# Mutating a nanobody against a Methyloligella MerR-type protein

A histidine stands out on the largely helical binding site of the target, an HTH merR-type domain-containing protein from Methyloligella. Its ring, able both to stack and to hydrogen bond, lies between nonpolar side chains and a stretch rich in arginine. Nothing here is measured: every structure and every change in binding is a computed prediction.

Target sequence: MLDERDLVSKVEQLTVTRLRVWVSEGWIRPADTDAKAYSEADLARAALIRDLVDDLGVNEEEVPVILNLIDQIHGLRSELRVLVEAINELSDDSRTQLKERISLRRSKRIG

Starting nanobody (VHH): EVQLVESGGGLVQAGDSLRLSCTASGRTSGYYSIAWFRQAPGKEREFVSVIVPAYGETDYADSVRGRFSISADSAKNTVYLQMNSLKPEDTAVYYCAVSRSLDIDLGPYEEAYDHWGQGTQVTVSS

A model of the two together, with the target as the first chain:
Amino acid sequence: MLDERDLVSKVEQLTVTRLRVWVSEGWIRPADTDAKAYSEADLARAALIRDLVDDLGVNEEEVPVILNLIDQIHGLRSELRVLVEAINELSDDSRTQLKERISLRRSKRIG
Amino acid sequence: EVQLVESGGGLVQAGDSLRLSCTASGRTSGYYSIAWFRQAPGKEREFVSVIVPAYGETDYADSVRGRFSISADSAKNTVYLQMNSLKPEDTAVYYCAVSRSLDIDLGPYEEAYDHWGQGTQVTVSS
Repeated sequence: MLDERDLVSKVEQLTVTRLRVWVSEGWIRPADTDAKAYSEADLARAALIRDLVDDLGVNEEEVPVILNLIDQIHGLRSELRVLVEAINELSDDSRTQLKERISLRRSKRIG
Repeated sequence: EVQLVESGGGLVQAGDSLRLSCTASGRTSGYYSIAWFRQAPGKEREFVSVIVPAYGETDYADSVRGRFSISADSAKNTVYLQMNSLKPEDTAVYYCAVSRSLDIDLGPYEEAYDHWGQGTQVTVSS
């Protein structure tokens, strides 16, 4: 696990004050909030937020909107991966039937 | 400018394990995906594995799934590829690369990567 000093030292232009604001806003959710222990994912997320604010010029009021959109995209992709994995476990017959039903629905939407 | 250095390659026997390291230096900000590719003699370079640390996402080529594991130690600016149950078919020069994309589905595509390491040789004898 990483501490606040690790994040501040590794993320350019990050200060303890900025980090604590981002945690209080819920932009970063530490692995252990009581111990202020951070994961590798938390460090990478802090770097993403810093890039948005400092490199791209996103206003801090806009950060939660952008993070929510990015998080939704990754959440949807994760769910799609779960579905694809489940489909790959189907029998060949079941998978073929599913593909046919999908094709039919796509044809109706065009028509 | 980011610079990537691979290490940990060597000569091993089939069934052995080996861990590769990719260490980044220079300007490391702005890169969100890190991947391993490999190139065997006389073949095209092929995707091995990718990690997107901000979302805890990993993916693997089918040929290595279940045998290889990718991980990150961002405190050391290092990404690891743990290679278990090595086969002679795994013999190749292994390259790491970084991308500005957060999209793990672009991981297999060389065009997504802006910077590449020099490569480290892995040789698996039978």

Numbering is sequential along each chain and follows no antibody scheme. The histidine is target H74, met at the start by binder Y55 and E57 in CDR2 and L102 in CDR3. Binder CDR1 lies over target L48 and D51, while the framework reaches target K10, E40 and L43. Each step mutates the incumbent, the best design so far.

## Step 1: D103Q+L106I

Here D103Q+L106I raises predicted binding. In CDR3, D103 forms a salt bridge with target R77. Neutral Q103 still rests against that arginine and hydrogen bonds to both it and target H74. Residue 106 has no lasting target contact before or after. Elsewhere, binder S29 gains a hydrogen bond to target D55, and binder A75 loses one to target K10.

The versatile glutamine amide is a plausible cause, but neither mutation is tested alone. Both carry forward in the new incumbent.

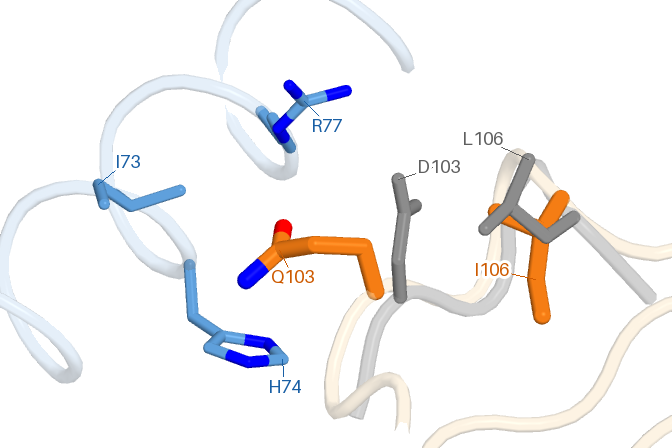
D103Q+L106I near target I73, H74 and R77, with old side chains gray, new ones orange and target residues blue. Each close-up shows one of several predicted models, with close polar atoms joined by dashes; the text counts only contacts that most of the models share.

## Step 2: Y55W

With Y55W, the binder is predicted to hold the target far less firmly. In CDR2, Y55 lies against target I70, D71 and H74 and hydrogen bonds to D71. Tryptophan is bulkier and lacks the hydroxyl, so it may spoil both fit and bonding, although the variant cannot be placed reliably enough to tell. The incumbent stays.

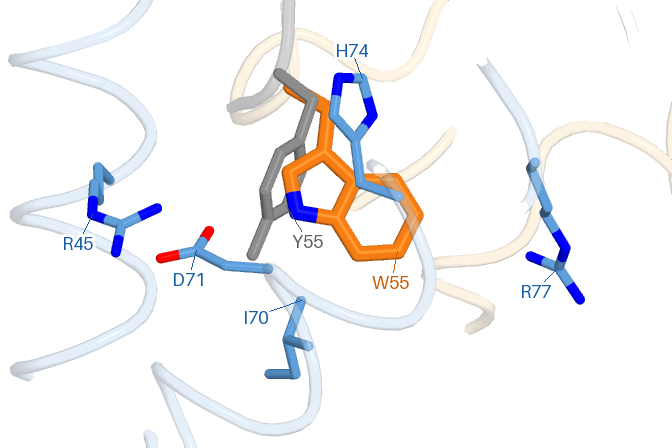
Y55W beside target R45, I70, D71, H74 and R77.

## Step 3: Y32Q

Consider Y32Q. Relative to the incumbent, predicted affinity is lowered. The CDR1 tyrosine covers target L48 and hydrogen bonds to target D51, whereas glutamine only grazes them. Binder Y55 also loses packing against target I70 and D71, and binder S29 loses its hydrogen bond. A flexible amide probably cannot replace a broad ring over leucine, and Y32 is kept.

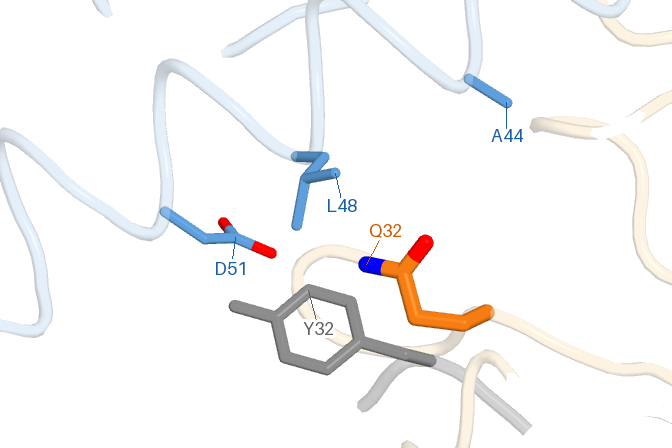
Y32Q with target A44, L48 and D51.

## Step 4: I34A+Y55F

Here I34A+Y55F sharply lowers modelled binding. F55 keeps ring contact with target I70 and H74 but has no hydroxyl to offer target D71. Hydrogen bonds from binder S29 and Q103 to target D55 and H74 also go. Residue 34 in CDR1 makes no persistent target contact in either form, though shrinking it could loosen the nanobody's core. Either mutation may contribute, and both are dropped.

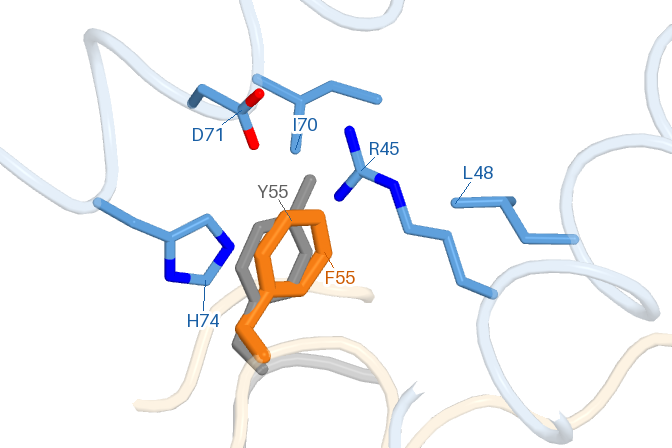
Y55F among target R45, L48, I70, D71 and H74.

## Step 5: S29H+Y55F

With S29H+Y55F, the binder's computed hold on the target is much weaker. The pair replaces the CDR1 serine that bonds to target D55 and the tyrosine that bonds to target D71. No dependable structure of the complex emerges. Having Y55F in common with step 4 casts suspicion on the missing tyrosine hydroxyl, without isolating it. The incumbent stands.

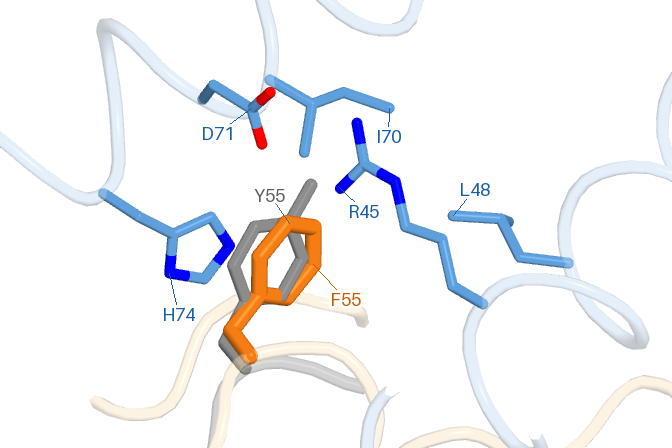
The Y55F mutation of this pair, with target R45, L48, I70, D71 and H74.

## Step 6: S29M+A54P

Consider S29M+A54P: expected affinity falls far below the incumbent's. Beforehand, binder S29 bonds to target D55, and A54 in CDR2 touches target A44. Afterwards, the binder's placement is uncertain. Methionine cannot reproduce serine's hydrogen bond, and proline may distort the backbone next to binder Y55, but their effects cannot be separated. Neither is retained.

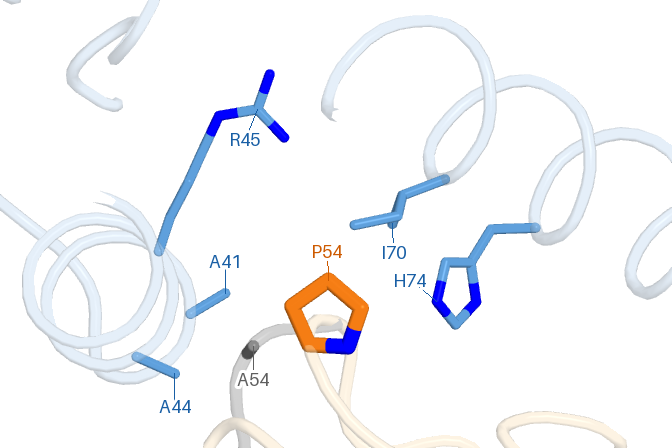
A54P near target A41, A44, R45, I70 and H74.

## Step 7: Y55N

Here Y55N greatly lowers predicted binding. The tyrosine's contacts with target I70, D71 and H74 give way to an unresolved interface. Asparagine can donate a hydrogen bond, but it is probably too short to reach that aspartate and offers little surface to the histidine. Y55 remains.

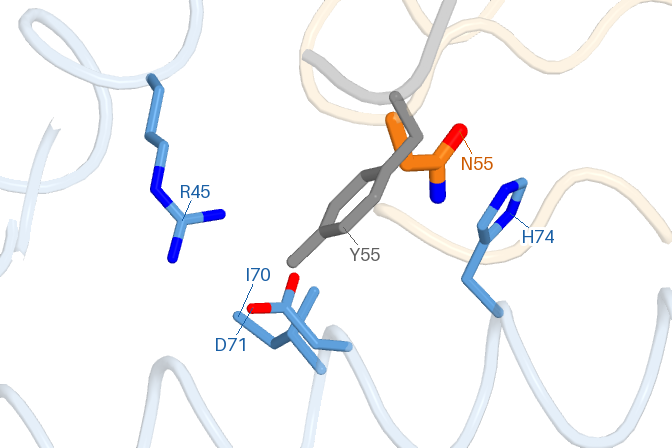
Y55N facing target R45, I70, D71 and H74.

## Step 8: L102S

With L102S, the binder is expected to grip the target much less firmly. In CDR3, L102 nestles against target L48 and I70 while its backbone hydrogen bonds to target H74. The serine variant has no trustworthy bound arrangement. A small polar side chain presumably leaves this hydrophobic patch uncovered. The mutation is discarded.

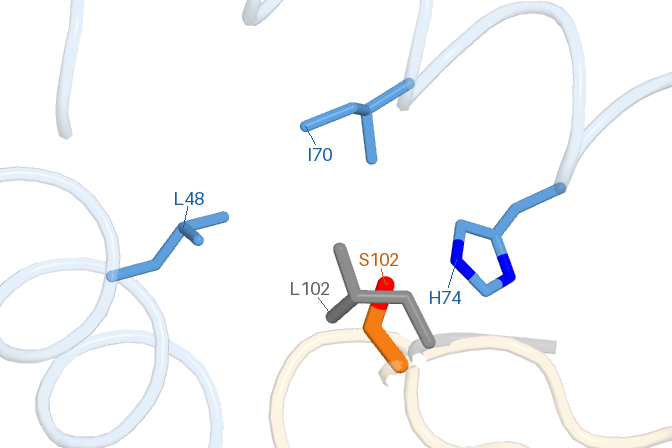
L102S with target L48, I70 and H74.

## Step 9: L102I

Consider L102I. Against the incumbent, modelled affinity is lowered. Isoleucine preserves the contact with target I70 and the backbone bond to target H74, but loses target L48. Binder S29 and Q103 also give up their bonds to target D55 and H74. The isomers are equal in size, so shape is the likely issue: branching next to the backbone seems to shorten the useful reach. Leucine stays.

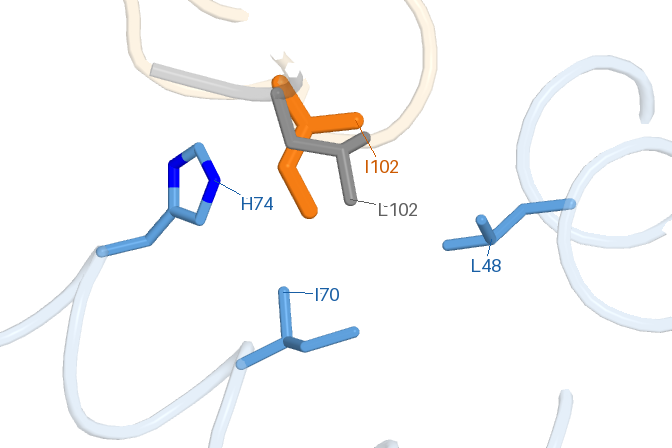
L102I beside target L48, I70 and H74.

## Step 10: Y32V+D105F

Here Y32V+D105F lowers computed binding by a wide margin. Valine removes the ring over target L48 and the hydrogen bond to target D51. Phenylalanine removes a CDR3 carboxylate that, in the incumbent, pairs with target R77. Either loss could matter, and the complex is too uncertain to reveal new contacts. Both mutations are set aside.

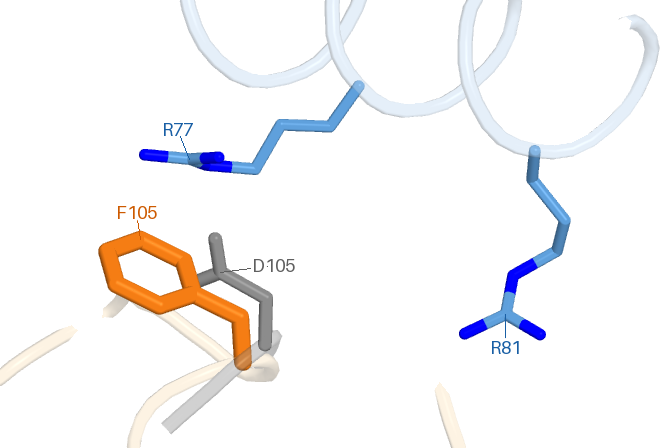
D105F near target R77 and R81.

## Step 11: L102V

With L102V, the predicted hold on the target is far looser. The backbone bond to target H74 survives, but packing against target L48 and I70 disappears, as does binder S29's bond to target D55. Together with steps 8 and 9, this suggests that the side chain must be long enough to span the patch as well as nonpolar. The incumbent is unchanged.

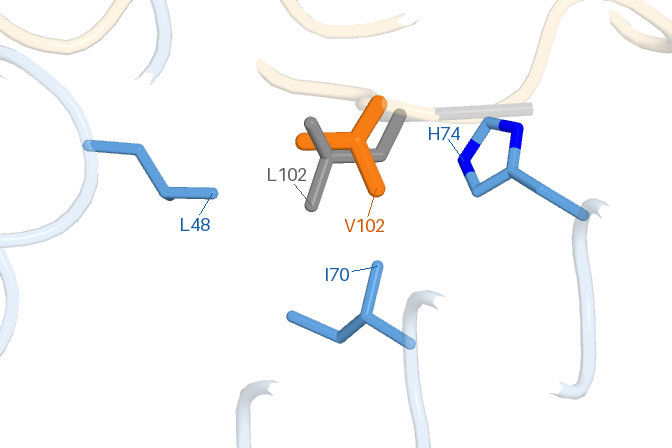
L102V facing target L48, I70 and H74.

## Step 12: A54L

Consider A54L. Relative to the incumbent, predicted affinity is greatly raised. Alanine meets only target A44, while leucine extends to target R45, plausibly burying the nonpolar stem of that arginine.

The wider interface adjusts too. Binder E57 gains a salt bridge to target R81, and binder A75 recovers its backbone bond to target K10. Binder S29 loses its bond to target D55, and binder Y55 its packing against target I70 and D71. The gain belongs to A54L, though some may come through this rearrangement. It joins D103Q+L106I in the new incumbent.

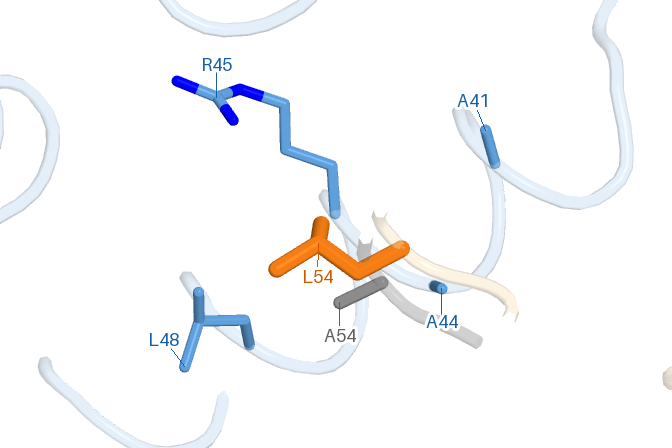
A54L among target A41, A44, R45 and L48.

## Step 13: S29Y

Here S29Y steeply lowers expected binding. Binder S29 now only skims target R50, D51 and D55. Tyrosine brushes the same residues and target E12 without forming a firm interaction. These contacts do not explain so large a drop. Serine is kept.

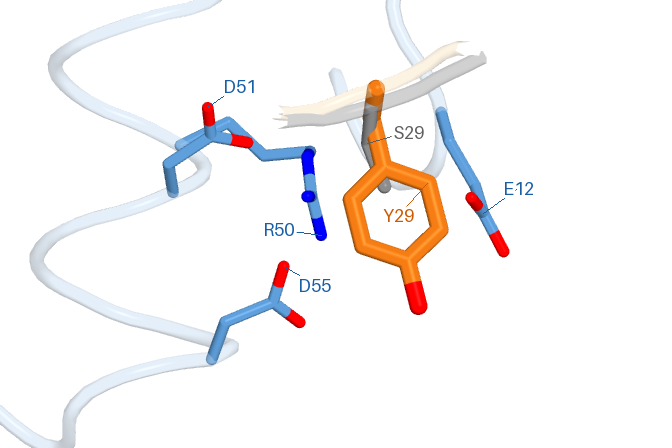
S29Y with target E12, R50, D51 and D55.

## Step 14: Y55I

With Y55I, the modelled binder holds the target far less firmly. In this incumbent, Y55 hydrogen bonds to target D71 and the backbone of target I70, and leans on target H74. Isoleucine supplies neither a hydroxyl nor a flat ring, which may be why the variant finds no convincing position. It is not carried forward.

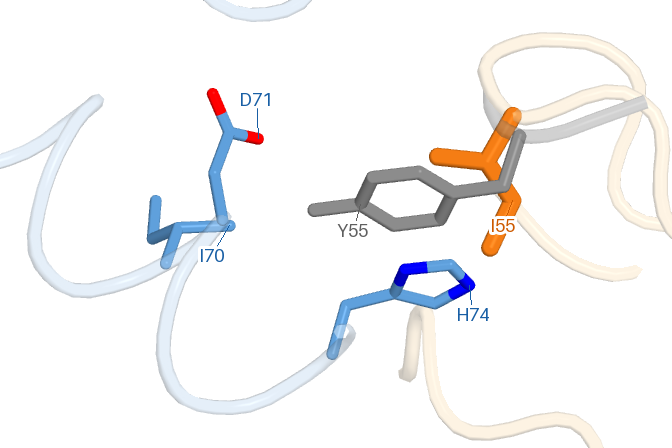
Y55I laid onto the earlier design's pose, with target I70, D71 and H74.

## Step 15: E57W

Consider E57W: computed affinity drops far below the incumbent's. The CDR2 glutamate touches and hydrogen bonds to target H74 and forms a salt bridge with target R81. Tryptophan lies against both but makes neither polar interaction. Even with added contact between binder I104 and target R77, packing appears to be a poor substitute for charge and hydrogen bonding here. E57 stays.

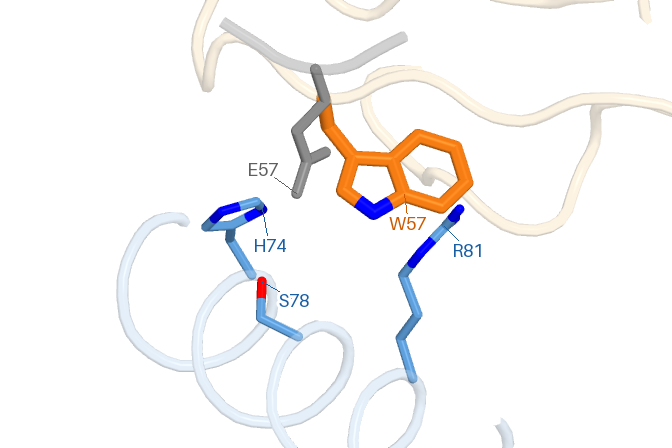
E57W beside target H74, S78 and R81.

## Step 16: Y55N

Here Y55N, now alongside L54, again lowers predicted binding severely. The tyrosine that bonds to target I70 and D71 and covers target H74 is gone, and the binding geometry becomes unreliable. The neighbouring leucine apparently cannot compensate for asparagine's short reach. The incumbent stands.

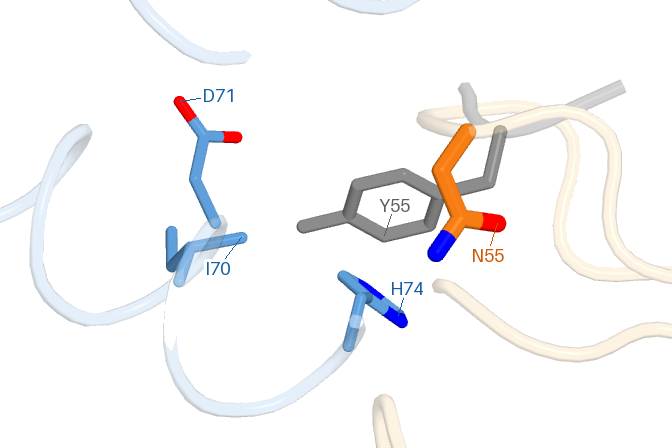
Y55N with target I70, D71 and H74.

## The resulting design

The best design overall is A54L+D103Q+L106I. It is predicted to bind far better than the starting nanobody, with moderate confidence in the modelled interface.

Final sequence: EVQLVESGGGLVQAGDSLRLSCTASGRTSGYYSIAWFRQAPGKEREFVSVIVPLYGETDYADSVRGRFSISADSAKNTVYLQMNSLKPEDTAVYYCAVSRSLQIDIGPYEEAYDHWGQGTQVTVSS

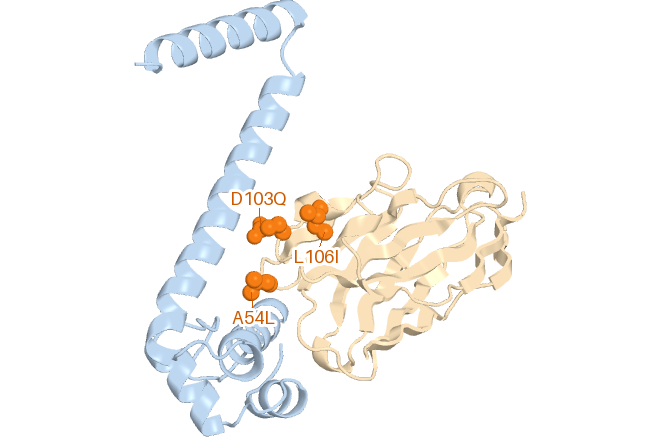
The whole final complex, with the target pale blue, the binder pale orange and side chains that differ from the start as orange spheres.

## What this target wants from a binder

The predictions favor well-shaped nonpolar contacts on the target's helices: leucine at binder position 54 against target A44 and R45, and leucine at 102 spanning target L48 and I70. They also favor tyrosine where a packing surface adjoins an aspartate. Binder Y32 serves target L48 and D51 in this way, and binder Y55 serves target H74 and D71.

Along the arginine-rich stretch, the favored side chains are acidic or polar. Binder E57 engages target H74 and R81, while binder Q103 and D105 meet target R77, though the evidence for those two comes only from paired mutations. Binder R27 pairs with target D55 and binder S74 bonds to target E40, but neither position is tested.

The predictions argue against shortening or rebranching binder L102, replacing either tyrosine, trading E57's charge for aromatic bulk, or enlarging S29. Even a swap as conservative as leucine to isoleucine at 102 costs predicted affinity, so reach and shape deserve as much attention as chemical class.